# Fitting a minibinder to a DUF1800 protein, one side chain at a time

The target, a DUF1800 domain-containing protein from a Flavobacteriales bacterium: MALIVLLLVAPGCRPEPDVSFELQGLEVTPGFATKDRLKTNEQWVAIVHTNLFQAGMPANDLYNAARVFESIGDQSIAREVLLSNFFNQPDLDLLTREEMLEDLDAFIDETYLRFYTRFPTQAERTFVREFVLNNPGMTPELVYMSFSLSDEYRYY

The starting binder, 94 residues long: SNEKLVSKEKSKKARELAKKILKFIDDNEDNDDDDVDEEIKELIEELIDKLLPEAKEFYREVFNDMKNLPKLFRKDFYELFTEEILRRIEEEEQ

Predicted starting complex, target first:
């Protein structure tokens, strides 16, 4: 059952990139089955910080982040505020869009591994690749923000 | 080898549902609430349920793989997925 590629490439045709799709098969990875426990706010913040900065979050900063969740009633807004603060920090070293595009598949695979601890399915990789290529405003920052806020990332 | 997507009996209802989904997505383009996302998913699952068995299996597998995309990508996926189903229904009706 390797027909996913036909659905994703049929509308709108993508003639400029010479992209060949490799089908990896249609299987459910065990990873989704183990993601059934919601991260606490402190877990989410600490894990997001590690994924963005590749370094542990200082304990005082973690405490202050927890205060943000307590002071803001809407938890989704609190997460966005904290992410905005992280992305404004000067020691965050993100690729530029041009650097991301130098090996976009590697960037996509690394993003999935970093945030979801799994590889993307072939359908996911293909769709995200084409989305990034067709949307010049897509940057590594927007990709990381999107993954940090995703439903899959909220669970273990 | 089945290229038929929907039975003649269900064709009108499937087409109308696909158009309803696309209108709902367009009407909520700027609305990122989880309630909107869940409604779109439910409507698309209803659309898949109207397809013939072989097509239903295929589109369900694709949808299940892709519905967990981060929110940034998800509405574009929902739109392209539904548009492809609608396009094929309309081709079969002609």
């Amino acid at each position: 059952m390797a027909l996913i590629v036909l659905l994703l490439v049929a509308p709108g045709c993508r003639p400029e990139p010479d992209v060949s799709f490799e089908l990896q098969g249609l299987e459910v990875t065990p990873g989704f089955a183990t993601k059934d426990r919601l991260k606490t706010n402190e877990q989410w913040v600490a894990i997001v910080h590690t994924n963005l900065f590749q370094a542990g979050m200082p304990a005082n900063d973690l405490y202050n982040a927890a205060r943000v969740f307590e002071s803001i009633g809407d938890q989704s807004i609190a997460r966005e505020v904290l992410l905005s603060n992280f992305f404004n920090q000067p020691d965050l070293d993100l690729l530029t869009r041009e650097e991301m595009l130098e090996d976009l598949d590697a960037f996509i695979d690394e993003t999935y591994l970093r945030f979801y601890t799994r590889f993307p399915t072939q359908a996911e990789r293909t769709f995200v690749r084409e989305f990034v290529l067709n949307n010049p405003g897509m940057t590594p920052e927007l990709v990381y923000m999107s993954f940090s806020l995703s439903d899959e990332y909220r669970y273990y | 080898s089945n290229e038929k997507l929907v039975s003649k009996e269900k064709s009108k209802k499937a087409r109308e549902l696909a158009k309803k989904i696309l209108k709902f997505i367009d009407d909520n383009e700027d609305n990122d609430d989880d309630d909107v996302d869940e409604e779109i998913k439910e409507l698309i699952e209803e659309l898949i349920d109207k397809l013939l068995p072989e097509a239903k299996e295929f589109y369900r597998e694709v949808f299940n793989d892709m519905k967990n995309l981060p929110k940034l990508f998800r509405k574009d996926f929902y739109e392209l997925f539904t548009e492809e189903i609608l396009r094929r229904i309309e081709e079969e009706e002609q």

The site combines an oily patch on the target's helices, including Phe127, Phe131, Met138 and Phe147, with polar residues such as Glu124 and Asp151. The starting binder meets it with helices 3 and 4 and the loop between them. All structures and outcomes here come from computation, not measurement.

Each step makes one substitution in the parent, the best design so far.

## 1. What does D65Q do in helix 3?

The binder's Asp65 only grazes the target's Glu124.

Result: The substitution is predicted to stabilize the complex and is carried forward. The binder shifts, and Gln65 lightly touches the target's Thr121, Ala123 and Glu124. Removing a negative charge beside a glutamate probably helps, as may the longer reach.

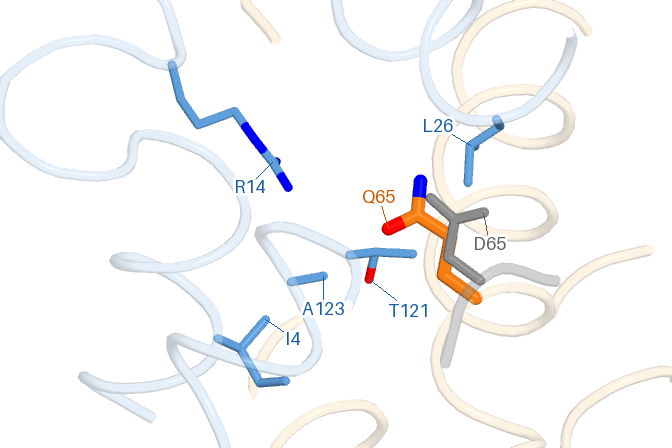
D65Q near the target's Thr121 and Ala123, with the old side chain gray, the new one orange and target residues blue. Dashes in these pictures mark polar contacts in a single prediction; some don't hold up in repeat predictions, and the text doesn't count them.

## 2. How does V62L fare a turn away?

The binder's Val62 has no consistent contact with the target.

Result: The calculation favors leucine, which joins the parent. The pose moves again, and Leu62 brushes the target's Ala123. So light a contact explains little, though leucine also generally suits a helix better than valine does.

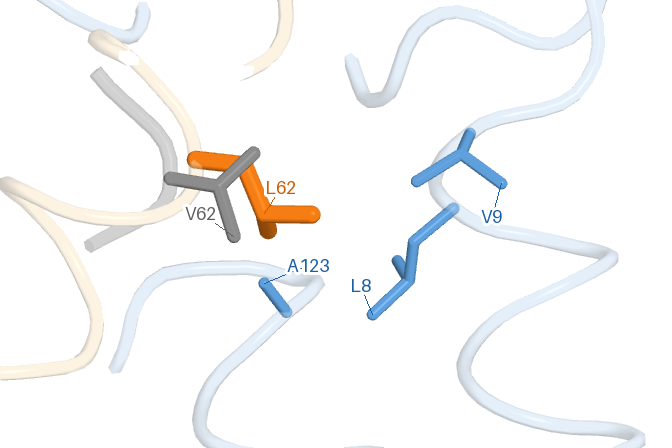
V62L with the target's Leu8, Val9 and Ala123.

## 3. What happens to the loop with P70R?

Pro70, between the binder's helices 3 and 4, rests against the target's Ser146, Phe147 and Ser150.

Result: This variant is predicted to bind far worse, and proline stays. No reliable pose emerges. Proline's compact ring probably both shapes the loop and fits the surface, jobs that a long, charged arginine would do poorly.

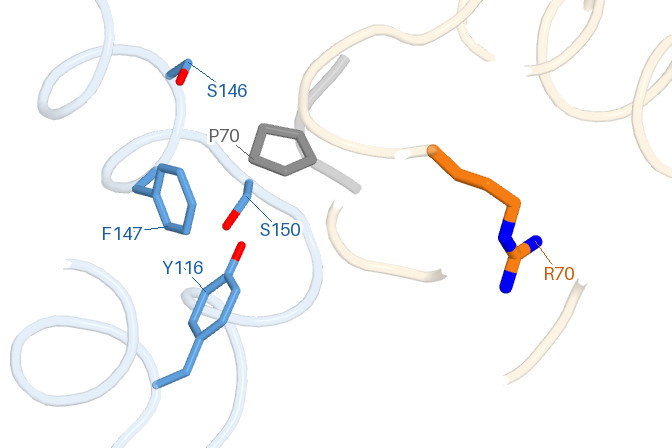
P70R beside the target's Ser146, Phe147 and Ser150.

## 4. What does E84L do in helix 4?

The binder's Glu84 makes only glancing contact with the target's Val5.

Result: The calculation strongly disfavors the substitution, so it is dropped. The binder moves, and Leu84 finds no steady partner. An oily side chain may be out of place here, but the contacts do not account for so large an effect.

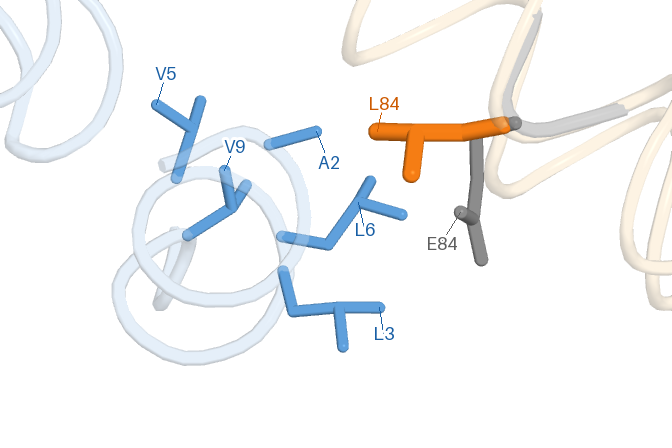
E84L with the target's Val5, Leu6 and Val9.

## 5. How does L80Y compare?

The binder's Leu80, which began against the target's Phe127, lies against Val5 in the current parent.

Result: The tyrosine variant is predicted to bind more tightly and becomes the parent. In a shifted pose, Tyr80 packs against the target's Leu23 and Phe127 and hydrogen-bonds to the backbone of Gln24. The binder's Leu62 also reaches Leu23, while its Phe73 leaves Phe127. Tyrosine likely suits this spot because its ring covers oily side chains while its hydroxyl can bond to the target's loop.

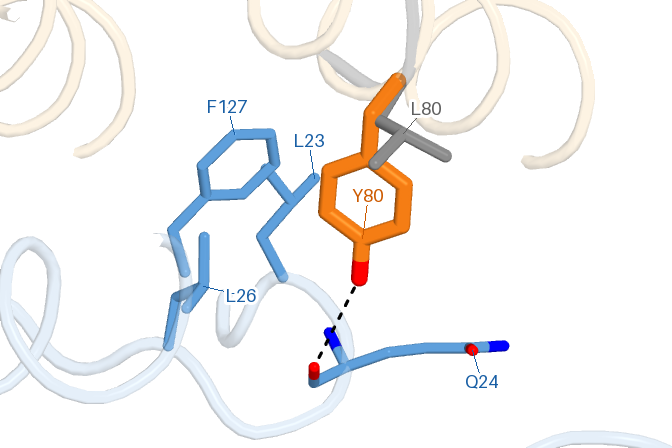
L80Y among the target's Leu23, Gln24, Leu26 and Phe127.

## 6. What about E3Q, near the binder's N-terminus?

The binder's Glu3 leans on the target's Phe21.

Result: Predicted binding is essentially unchanged, and the parent stands. Gln3 makes the same contact, suggesting that the charge matters little.

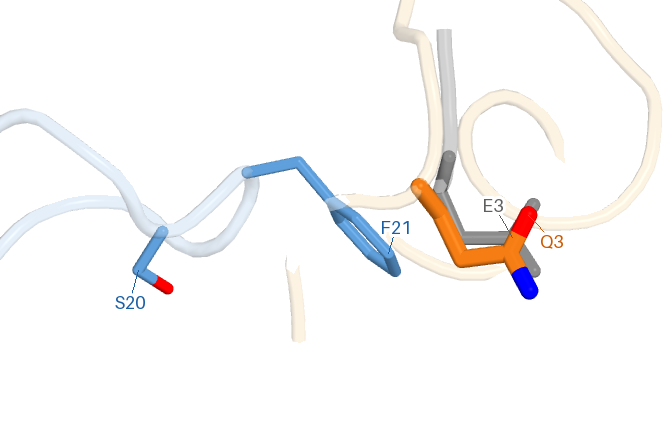
E3Q next to the target's Ser20 and Phe21.

## 7. And E3V at the same position?

Valine is shorter and oilier than the Glu3 that touches the target's Phe21.

Result: The calculation again shows no clear preference, so Glu3 remains. Val3 loses steady contact with the target at no apparent cost, which implies that this position contributes little.

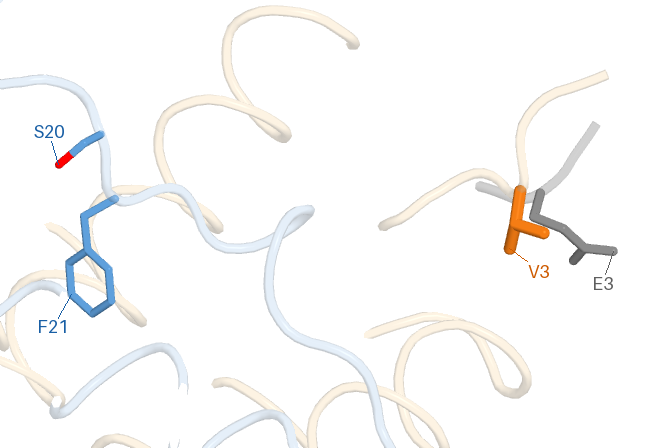
E3V with the target's Ser20 and Phe21.

## 8. What follows from D76I?

The binder's Asp76, in helix 4, sits against the target's Phe131.

Result: Isoleucine is predicted to destabilize the complex severely and is discarded. The variant has no dependable pose, so contacts cannot explain the loss. Aspartate may support the start of its helix or keep this edge hydrated. Evidently an aromatic neighbor does not guarantee that an oily side chain will score well.

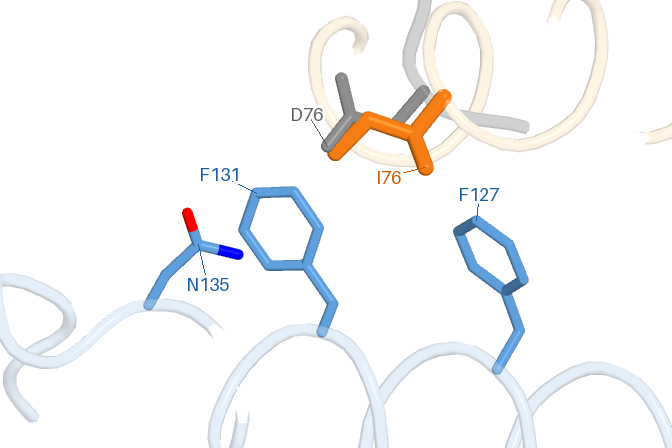
D76I near the target's Phe127, Phe131 and Asn135.

## 9. What does F77S change next door?

The ring of the binder's Phe77 packs against the target's Phe127.

Result: The variant is predicted to bind about as well as the parent, which keeps Phe77. Ser77 still touches Phe127, and the pose adjusts. The binder's Leu62 gains Phe127, Leu69 gains Glu124 and Asn68 hydrogen-bonds to Glu152, while Met66 loses Ala123 and Glu124. These exchanges may offset the missing ring.

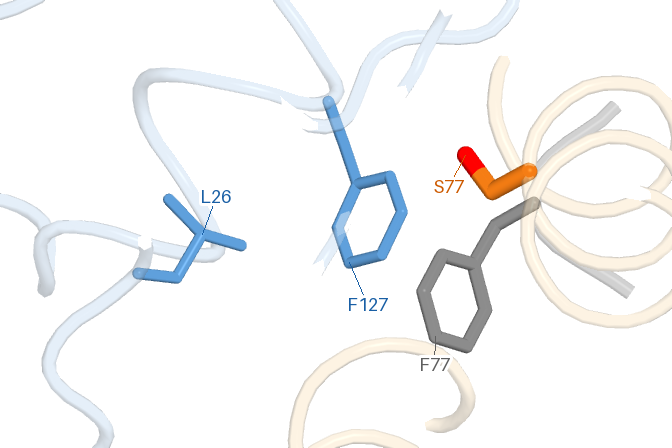
F77S with the target's Leu26 and Phe127.

## 10. How does N68R fare in helix 3?

The binder's Asn68 just skims the target's Phe32 and Tyr116.

Result: Arginine is favored by the calculation and is carried forward. Arg68 forms a salt bridge with the target's Glu152, hydrogen-bonds to the backbone of Phe32 and Ala33, and packs on Thr34. Its length and hydrogen-bond donors apparently outweigh the nearby positive charges of the target's Lys35 and Arg118.

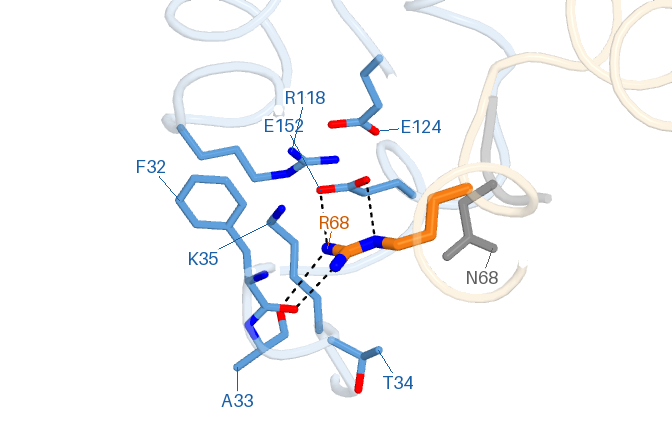
N68R among the target's Phe32, Ala33, Thr34, Lys35, Arg118 and Glu152.

## 11. What is the effect of F73K?

The binder's Phe73 nestles against the target's Val128, Phe131 and Met138.

Result: With lysine, the binder is predicted to bind much more weakly, so Phe73 stays. The calculation cannot settle on a trustworthy pose. The likely cause is trading a well-packed ring for a charge in hydrophobic surroundings.

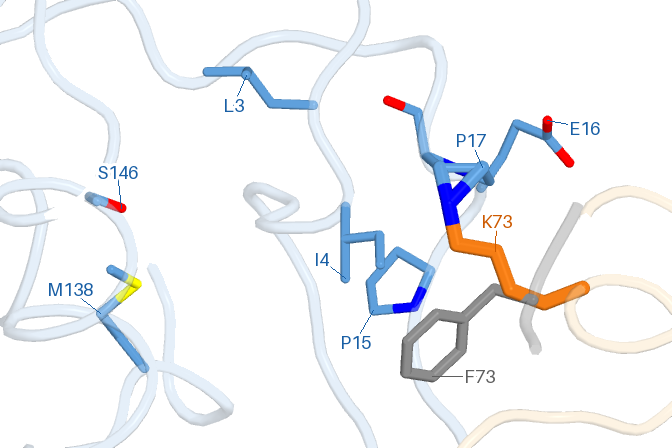
F73K with target residues including Met138 and Ser146.

## 12. What does E84W do?

In the current parent, the binder's Glu84 lies against the target's Leu23.

Result: Tryptophan is predicted to bind worse and is not kept. The pose shifts, Trp84 has no lasting contact, and the binder's Arg68 loses its hold on the target's Ala33 and Thr34. As with leucine earlier, a hydrophobic side chain here seems to unsettle the pose without gaining any packing.

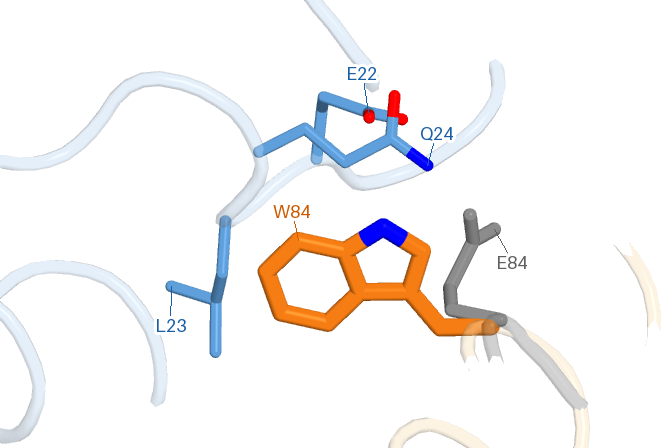
E84W beside the target's Glu22, Leu23 and Gln24.

## 13. How does Q65H compare?

The binder's Gln65 now hydrogen-bonds to the backbone of the target's Thr29, and both packs on and hydrogen-bonds to Thr121.

Result: Histidine is heavily disfavored by the calculation, and Gln65 remains. His65 keeps Thr121 and touches Glu124, but the Thr29 bond is gone. As the pose moves, the binder's Phe58 and Glu61 lose the target's Val28, and Arg68 loses its bond to Phe32. A stiff ring probably cannot span Thr29 and Thr121 as glutamine does.

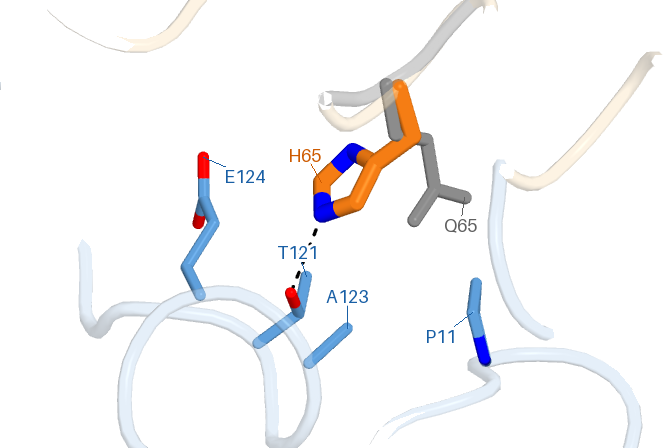
Q65H with the target's Thr121, Ala123 and Glu124.

## 14. What happens with A55R?

The binder's small Ala55, in helix 3, packs against the target's Phe21.

Result: The substitution is predicted to destabilize the complex and is set aside. Arg55 holds no steady contact, and in the shifted pose the binder's Arg68 loses the target's Phe32, Ala33 and Thr34. Arginine may be too bulky or too polar to sit where alanine meets the ring.

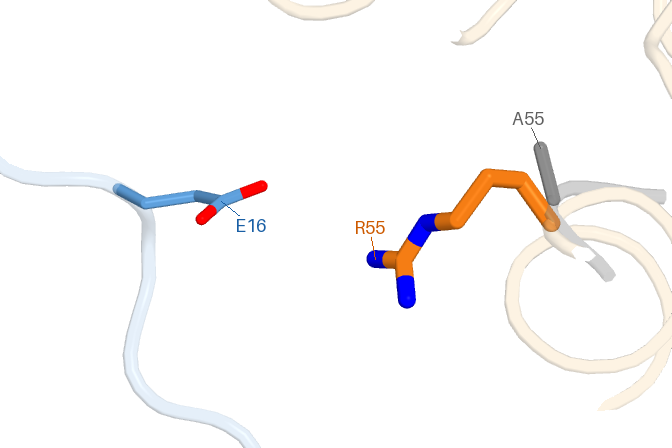
A55R shown with the target's Glu16.

## 15. What about E84N?

Asparagine is a shorter, neutral replacement for the binder's Glu84, which touches the target's Leu23.

Result: Predicted binding hardly changes, and Glu84 is retained. Asn84 keeps the Leu23 contact, though the binder's Arg68 slips off Thr34. Taken with the leucine and tryptophan variants, this suggests that polarity matters more here than charge.

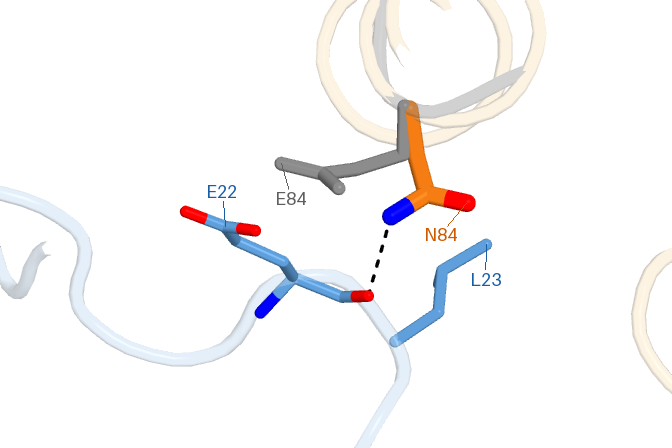
E84N next to the target's Glu22 and Leu23.

## The best design and what the target wants

The best design comes from step 10 and carries V62L, D65Q, N68R and L80Y. It is predicted to bind far better than the starting binder, with a confidently modelled interface.

Its sequence: SNEKLVSKEKSKKARELAKKILKFIDDNEDNDDDDVDEEIKELIEELIDKLLPEAKEFYRELFNQMKRLPKLFRKDFYEYFTEEILRRIEEEEQ

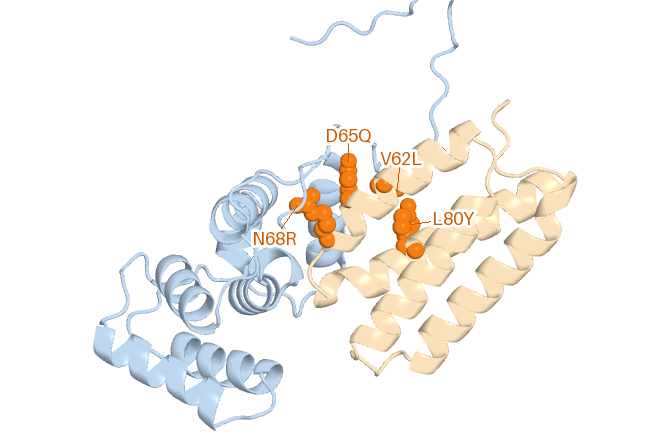
The final complex, with the target pale blue, the binder pale orange and the substituted side chains as orange spheres.

The predictions favor a hydrophobic center, with the binder's Phe73 against the target's Val128, Phe131 and Met138, and Pro70 against Ser146, Phe147 and Ser150. The binder's Met66, Leu69 and Phe77 cover the target's Phe127, although position 77 tolerates serine.

Around that center, they favor side chains long enough to hydrogen-bond to the target's loop backbone: Gln65 to Thr29, Arg68 to Phe32 and Ala33, and Tyr80 to Leu23 and Gln24. The binder's Leu62 and Tyr80 also pack on Leu23, while Arg68 and Arg74 pair with the target's Glu152 and Asp151, respectively.

Binder position 3 appears permissive, but the calculations prefer a small residue at 55, aspartate over isoleucine at 76 and a polar residue at 84. They argue against long, positively charged side chains at 55, 70 and 73, histidine at 65, and hydrophobic replacements at 76 and 84.